The target is a DUF1795 domain-containing protein from Planctomycetaceae, possibly a single domain of it. The site combines a helix near its C-terminus with the neighbouring N-terminal strands and nearby loops.

Target sequence: MSKTYASAGIQFIYPEDWELTEERGRDELTVSVNDGGTAQWSITLLREQPDPRHVLDQAVQAFREEYDELDIDESTLDLADQPALAVDLDFACFELLNSAFLRAFSVPGRTVLVLYQMTDHELEFLEPIFEAINSSLKIESAGD

Starting binder, a nanobody: EVQLVESGGGLVQAGGSLRLSCVASGIDIDDYALAWYRQPPGNERDWVATIYEDTIKYADSVKGRFTVSRDNAKNTLYLQMNSLEPEDTATYYCWDFDYNIWGQGTLVTVSS

Predicted starting complex, target first:
């Protein structure tokens, strides 16, 4: 069965067996769901409304500092009915190939960063789940 | 046991229409997130559309041409495909979010 997170002006579904965590700071909220292993999906809401490009660049730089071999692919796509800047990353961690997917965009009052990742072994199995979480994402006053 | 069975595929001329069906058993489609995917011959699987509650989302490549609907009495998800193009040729799959299961697929071939 799926569960629904609905708080802080966002809503999304996630698998019942995944763990949900919230981390609250002064100007940001991060909500994450994970499968208890290597797969994770998270959304970060930034009240200071930084430029989505800047948010993506900072996140990518953090990956560059952590991983020596980082393959980067940039694009644009729609998420939560908003145009989003997108970055797809491929990297090695502990001899395992991993993929990370970053999406950033602005809504009224907040800048949004969605980040999800999994190992390449999980990609075909988990990709539909992440796509469904993304498709279910609603942001209050999206399109206003 | 949870099971999804697609049907309705076949050969159609470009510009034509087909309606695919996905019959579910062991779950109520009304309560679950379901999706259509397709796999063109020799290519990776592509997302087509997702339905959850009253929300339906479509891939850009099919918007305006494809329509998802469901019949709760028949426990069936539908994909109405109009204005078909040869690039729509693929095996179409129904997928369930909660169980992460696939149907066996139904082949659609669009000829020029």
């Amino acid at each position: 069965m799926s569960k629904t997170y609905a708080s802080a002006g966002i809503q999304f579904i996630y698998p019942e067996d995944w763990e949900l965590t919230e981390e609250r700071g002064r100007d940001e909220l991060t909500v994450s769901v994970n499968d208890g292993g290597t797969a994770q999906w998270s959304i970060t809401l930034l009240r200071e409304q930084p430029d989505p490009r800047h948010v993506l660049d900072q996140a990518v730089q953090a990956f560059r500092e952590e991983y020596d071999e980082l393959d980067i692919d940039e694009s644009t796509l729609d998420l939560a009915d908003q145009p989003a800047l997108a970055v797809d990353l491929d990297f090695a961690c502990f001899e395992l190939l991993n993929s990370a997917f970053l999406r950033a965009f602005s809504v009224p009052g907040r800048t949004v960063l969605v980040l999800y990742q999994m190992t390449d072994h999980e990609l075909e199995f988990l990709e539909p789940i992440f796509e469904a979480i993304n498709s279910s994402l609603k942001i209050e006053s999206a399109g206003d | 046991e949870v099971q999804l069975v697609e049907s309705g595929g076949g050969l159609v001329q470009a510009g034509g229409s087909l309606r695919l069906s996905c019959v579910a058993s062991g779950i109520d489609i009304d309560d679950y997130a379901l999706a259509w995917y397709r796999q063109p011959p020799g290519n990776e699987r592509d997302w087509v559309a997702t339905i959850y509650e009253d929300t339906i989302k479509y891939a850009d490549s099919v918007k305006g041409r494809f329509t998802v609907s469901r019949d709760n009495a028949k426990n069936t998800l539908y994909l109405q495909m109009n204005s078909l193009e040869p690039e729509d040729t693929a095996t179409y799959y129904c997928w369930d979010f909660d169980y992460n299961i696939w149907g066996q697929g139904t082949l659609v071939t669009v000829s020029s």

Both chains are numbered sequentially, with no antibody scheme. All structures and binding effects here are computed predictions, not experimental findings. Each mutant is compared with the parent sequence, the best design up to that point.

Binder Lys57, in CDR2, forms a salt bridge with target Asp81 and lies against Ser135, hydrogen bonding to its backbone. Is K57R harmful or helpful?

Prediction: Helpful, apparently, and K57R joins the parent sequence. Arg57 trades target Asp81 for a salt bridge with Glu131 and hydrogen bonds to Ser135 and the Asp78 backbone. Its broad guanidinium group probably helps by linking the helix to an adjacent strand.

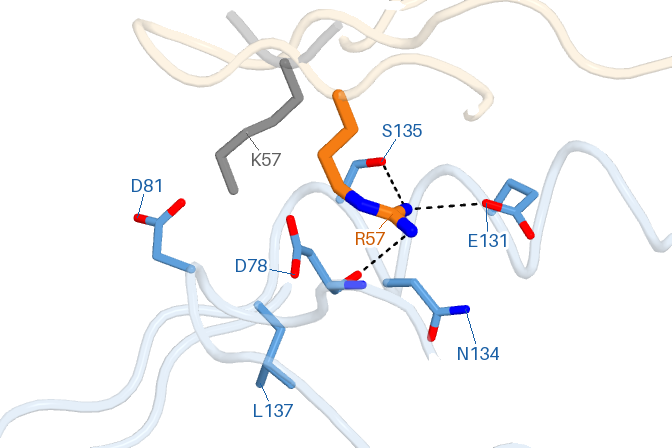
K57R is shown with the old side chain in gray, the new one in orange, and target residues including Asp78, Asp81, Glu131 and Ser135 in blue. These views use one predicted model apiece and draw its polar contacts as dashes; the text follows the consensus of the predictions, so the two can differ.

Binder Thr55, in CDR2, only grazes target Ser135 and Lys138, while Asn100, in CDR3, rests on target Phe125. Does T55R/N100R weaken or strengthen the binder's grip?

Prediction: It strengthens it greatly, and both substitutions are carried forward. Arg55 pairs with target Asp81, lies along Lys138 and hydrogen bonds to the backbone of Ser135, Ser136 and Leu137. Binder Arg100 meets target Pro15 and pairs with Asp17. The end of a helix exposes carbonyl oxygens that should suit Arg55, though this mutant cannot apportion the credit.

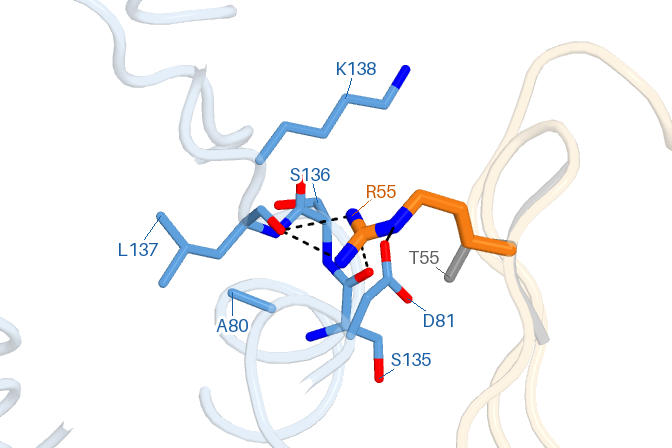
T55R is shown near target Asp81 and Ser135 through Lys138.

Binder Arg55 now ties target Asp81 to the end of the helix. Does R55G help or harm binding?

Prediction: It harms it severely, so the parent sequence stands. Gly55 keeps no lasting contact, and binder Arg57 loses its bond to target Asp78. Binder Asp54 picks up target Gln11 and Lys138, seemingly too little to replace the arginine. Glycine may also loosen the loop.

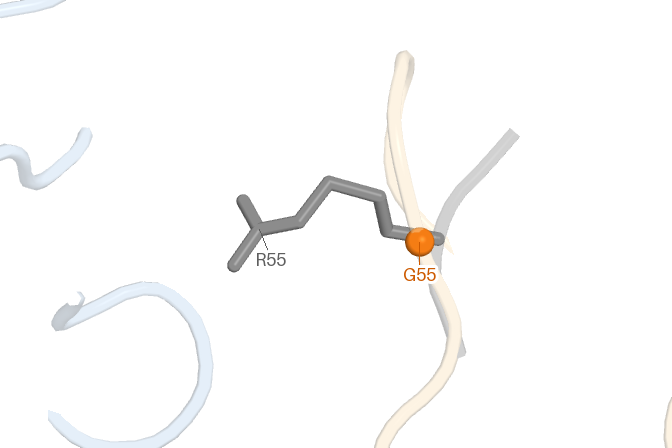
R55G is shown with the old binder laid onto the new pose.

Binder Ala33, in CDR1, brushes target Ile13 and Ala132, and Tyr99, in CDR3, leans on target Met1. How does A33G/Y99W alter the interaction?

Prediction: The interaction is greatly diminished, and neither substitution is kept. Trp99 still touches only target Met1, Gly33 has no stable partner, and binder Trp95 loses target Ala132. Removing the alanine methyl may unsettle the packing, or the larger ring may fit poorly; the two effects cannot be separated.

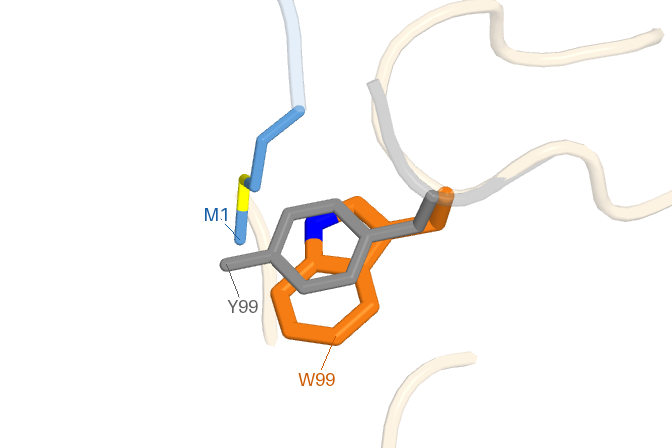
Y99W is shown beside target Met1.

Binder Tyr52, in CDR2, covers target Ile13 and Ser136, while binder Arg55 holds Asp81 and the helix end. Is the interaction likely to be reinforced by Y52R/R55Y?

Prediction: No, it is likely left about as it is, and the parent sequence stays. Arg52 retains target Ile13, and Tyr55 lies over target Ser135 and Ser136. Binder Arg57 switches from target Glu131 to Asp81, and binder Asp54 takes over target Lys138 from binder Glu53. This rearrangement may offset the loss of Arg55, which appears replaceable in at least this combination.

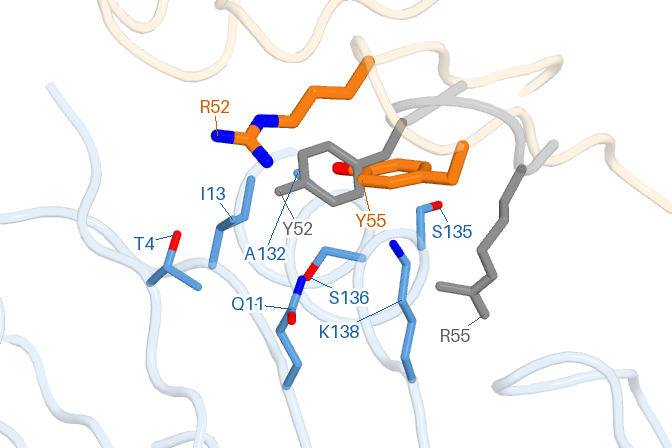
Y52R/R55Y is shown with target residues including Ile13, Ser135, Ser136 and Lys138.

Binder Ala33 is just within reach of target Ile13 and Ala132, and binder Arg100 contacts target Pro15 and Asp17. Would A33F/R100N be a stronger or a weaker candidate?

Prediction: Much weaker, it seems, and it is dropped. Phe33 presses against target Ile13, Ala132 and Ser135, but Asn100 merely skims Phe125 and Ile129. Binder Arg55 also loses its bridge to target Asp81. The new ring may displace CDR2, though the shorter side chain at 100 could contribute too.

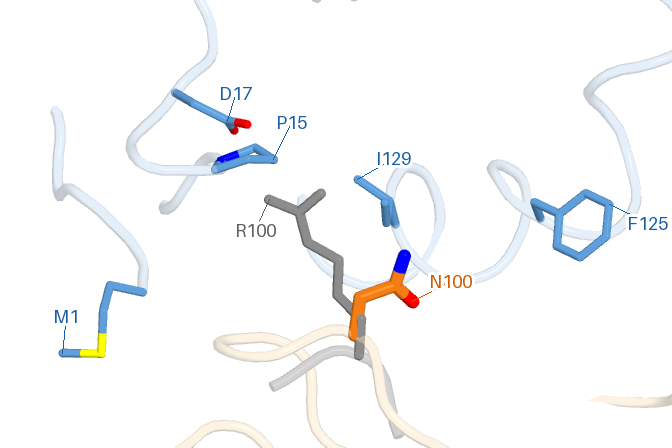
R100N is shown among target Met1, Pro15, Asp17, Phe125 and Ile129.

Besides its polar bonds, binder Arg55 lies against target Lys138. Is R55F harmful or helpful?

Prediction: Very harmful, apparently, and arginine is retained. The mutant cannot be placed reliably on the target, so there are no new contacts to interpret. Phenylalanine offers neither a charge nor a side-chain hydrogen bond donor, a plausible handicap beside this polar patch.

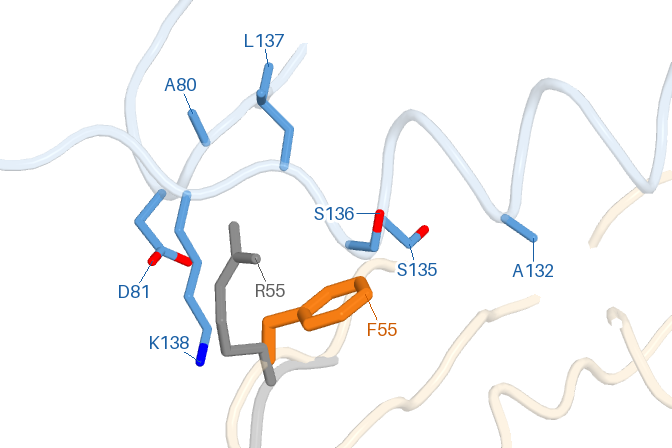
R55F is laid onto the earlier design's pose, near target Asp81, Ser135 and Lys138.

Binder Thr50, in CDR2, sits against target Ser135, whose backbone accepts a hydrogen bond from binder Arg55. Does T50H/R55I weaken or strengthen the grip?

Prediction: It weakens it, and the parent sequence is unchanged. His50 reaches target Glu131 and Ala132 and hydrogen bonds to Ser135, while Ile55 touches Ser136 and Lys138. Binder Arg57 gains a bridge to target Asp81. These additions may compensate in part for the polar bonds that isoleucine cannot make.

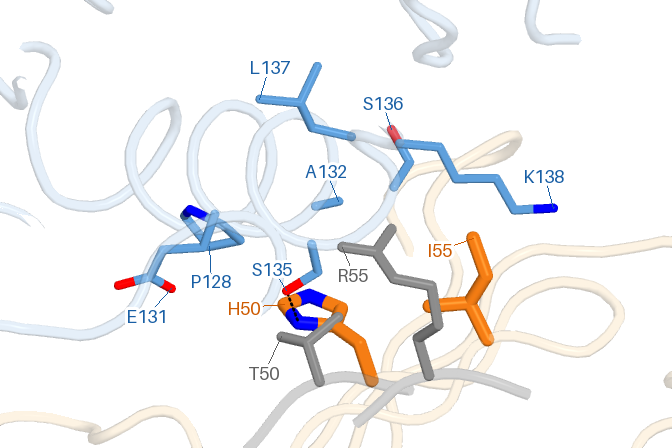
T50H/R55I is shown with target residues including Glu131, Ala132, Ser135 and Lys138.

In the parent sequence, Thr50 has target Ser135 as its partner. Does T50L alone help or harm binding?

Prediction: It harms it badly, so threonine stays. Leu50 adds contact with target Ala132, but binder Arg55 loses target Asp81 and Lys138, and binder Arg57 loses its bridge to Glu131. The bulky, nonpolar leucine probably shifts the binder enough to disturb both arginines.

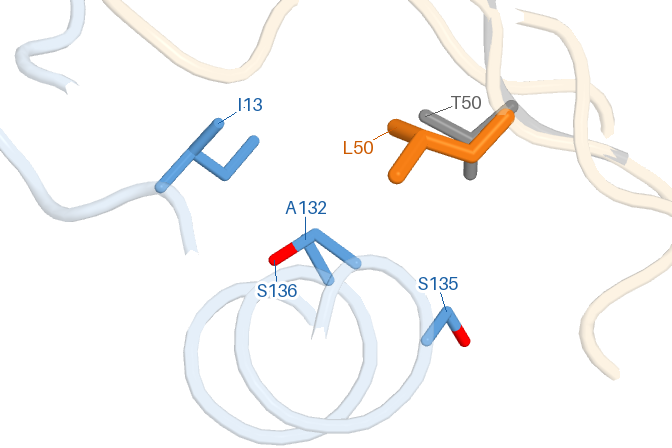
T50L is shown near target Ile13, Ala132, Ser135 and Ser136, with the old binder laid onto the new pose.

Binder Phe97, in CDR3, nestles among target Ser2, Ile13, Tyr14, Pro15, Ile129 and Ala132. How does F97E alter the interaction?

Prediction: The interaction is sharply diminished, and Phe97 is kept. No dependable binding arrangement emerges for the mutant. The ring occupies a largely hydrophobic pocket between strand and helix, where glutamate would presumably lose that packing and pay heavily for burying its charge.

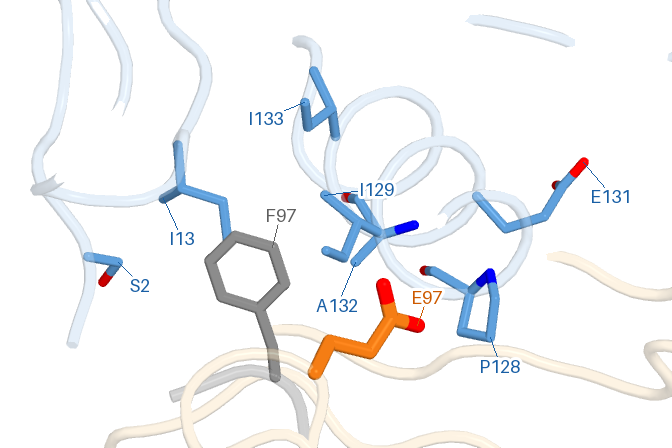
F97E is laid onto the earlier design's pose, near target Ser2, Ile13, Ile129 and Ala132.

Binder Arg57 links target Asp78, Glu131 and Ser135, and binder Tyr99 rests on target Met1. Is R57N/Y99N likely to reinforce the interaction?

Prediction: No, it likely undermines it, and neither substitution is adopted. Asn57 keeps only target Ser135, and Asn99 makes no persistent contact. Asparagine lacks the reach and charge of arginine, which may explain the decline, although losing the tyrosine's contact could matter as well.

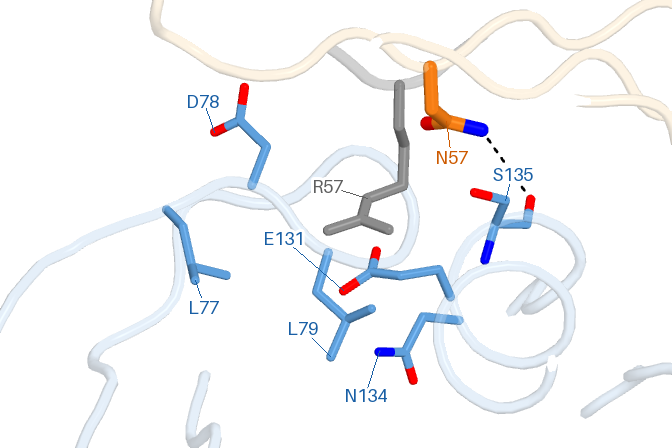
R57N is shown with target residues including Asp78, Glu131 and Ser135.

Binder Arg55 touches both acidic Asp81 and basic Lys138 on the target. Would R55D make a stronger or a weaker candidate?

Prediction: Far weaker, it seems, and the parent sequence holds. Asp55 forms a salt bridge with target Lys138 but gives up the bonds to Asp81 and the backbone. A carboxylate is probably unwelcome near another acid and several carbonyl oxygens, even with a lysine to pair with.

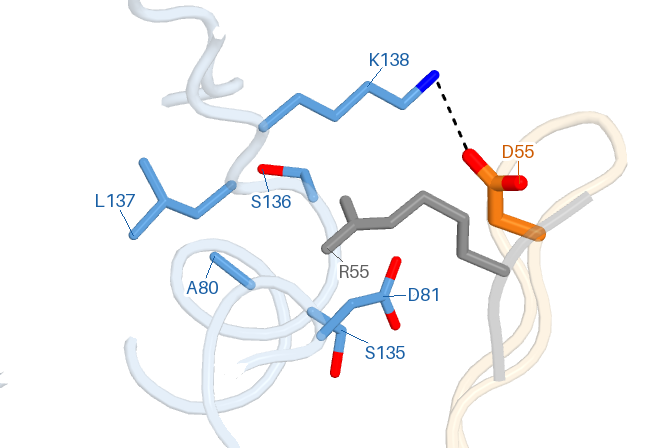
R55D is shown beside target Ala80, Asp81 and Ser135 through Lys138.

Binder Asp98, in CDR3, lies against target Met1, shares a backbone hydrogen bond with it and also bonds to Ser2. Is D98R harmful or helpful?

Prediction: Strongly harmful, apparently, so Asp98 remains. Arg98 makes only glancing contact with target Met1, Glu16 and Asp17, forming no salt bridge with either acid, and binder Tyr99 slips off Met1. The likely cost is the lost fit to the target's N-terminus.

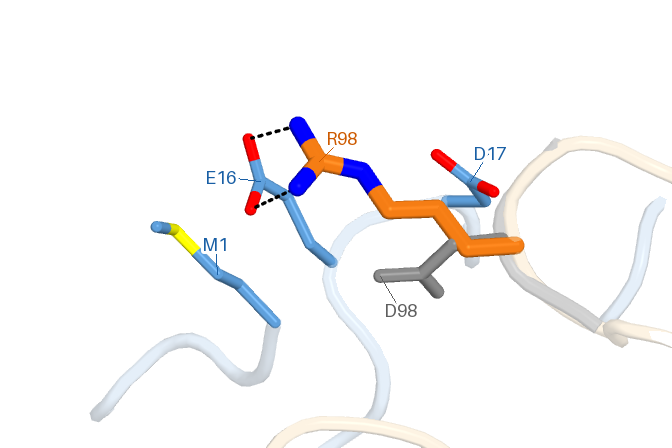
D98R is shown near target Met1, Glu16 and Asp17, with the old binder laid onto the new pose.

Binder Asp98 hydrogen bonds to target Met1 and Ser2, and its neighbour Tyr99 also touches Met1. Does D98P/Y99R weaken or strengthen the grip?

Prediction: It weakens it greatly, and the pair is discarded. Both new residues touch target Met1, and Pro98 also meets Ser2, but the hydrogen bonds are gone. Proline has no backbone NH or polar side chain, so this fits a need for hydrogen bonding at 98, without ruling out a cost from Arg99.

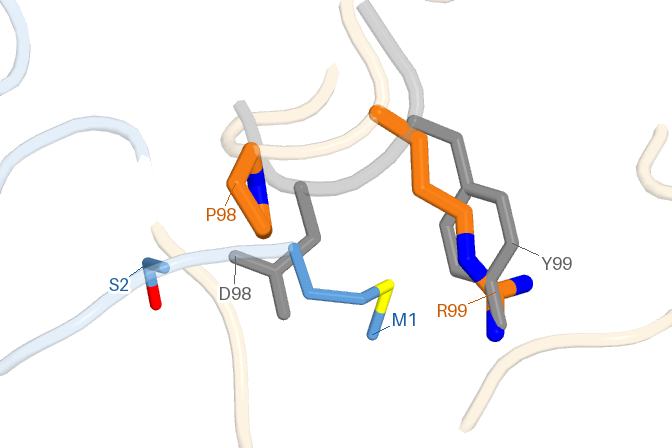
D98P/Y99R is shown with target Met1 and Ser2.

Binder Arg55 bonds to target Asp81 and the helix end, and binder Asp98 to target Met1 and Ser2. Does R55F/D98Y help or harm binding?

Prediction: It harms it greatly, and the parent sequence is retained. The modelled complex is too uncertain to read contacts from. R55F alone already does the same, so little can be learned here about Tyr98.

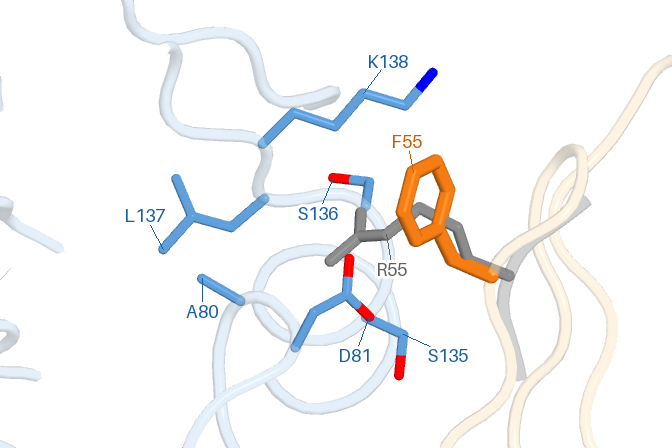
R55F in the double mutant is laid onto the earlier design's pose, near target Asp81 and Ser135 through Lys138.

Binder Tyr32, in CDR1, touches target Met1 in the starting design but has no consistent target contact in the parent sequence. How does Y32R alter the interaction?

Prediction: The interaction is enhanced, and Y32R enters the parent sequence. Arg32 has no regular partner on the target either, so contacts do not explain the gain. Longer-range attraction to this acidic target is one possibility.

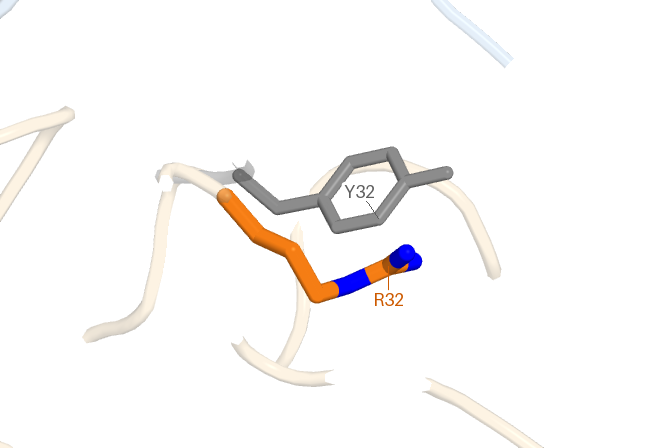
Y32R is shown with no target residue close enough to be drawn.

Binder Arg100 now pairs with target Asp17 and lies against Ile129. Is the interaction likely to be reinforced by R100M?

Prediction: No, it is likely left much the same, and arginine stays. Met100 gives up the salt bridge and settles against target Pro15 and Ile129. Hydrophobic packing seems able to stand in for the charge pair, suggesting that reach matters more here than charge.

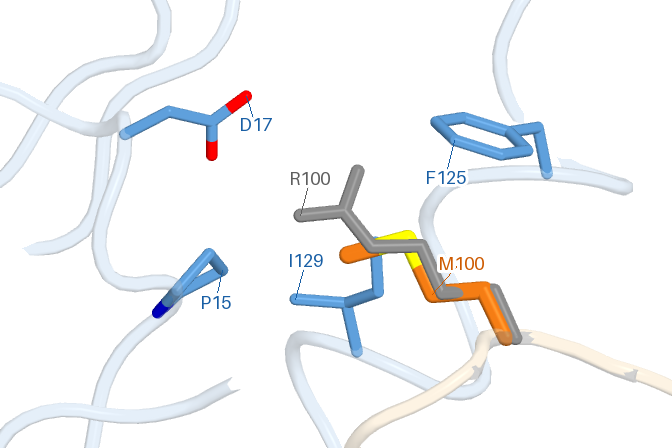
R100M is shown among target Pro15, Asp17, Phe125 and Ile129.

The best design overall carries Y32R/T55R/K57R/N100R. It is predicted to bind far better than the starting nanobody, with a confidently modelled interface.

Final sequence: EVQLVESGGGLVQAGGSLRLSCVASGIDIDDRALAWYRQPPGNERDWVATIYEDRIRYADSVKGRFTVSRDNAKNTLYLQMNSLEPEDTATYYCWDFDYRIWGQGTLVTVSS

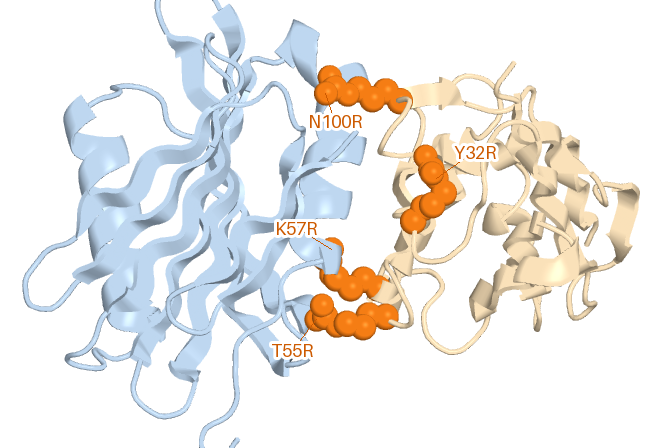
The final complex is shown with the target in pale blue, the binder in pale orange and the side chains that differ from the start as orange spheres.

What does this target want from a binder?

The predictions favor a hydrophobic centre with well-placed polar groups around it. Binder Phe97 fills the pocket around target Ile13, Pro15, Ile129 and Ala132. Binder Tyr37, Trp95 and Trp102 cover target Pro128, although no mutant tests them. In CDR2, arginine is favored at 55, for target Asp81 and the backbone at the helix end, and at 57, for target Asp78, Glu131 and Ser135. In CDR3, Asp98 supplies hydrogen bonds to the target's N-terminus, and position 100 accepts a long side chain, either arginine or methionine. Arginine is also favored at binder position 32, without a direct contact to explain it.

The predictions argue against an acid at binder position 97, leucine at 50, arginine at 98, and glycine, phenylalanine or aspartate at 55, where tyrosine breaks even when paired with Y52R. Binder Ala33 and Tyr99 look safest left alone, though they are changed only in double mutants. Extra contact or extra positive charge is not expected to be enough by itself, particularly when it costs existing salt bridges and backbone hydrogen bonds.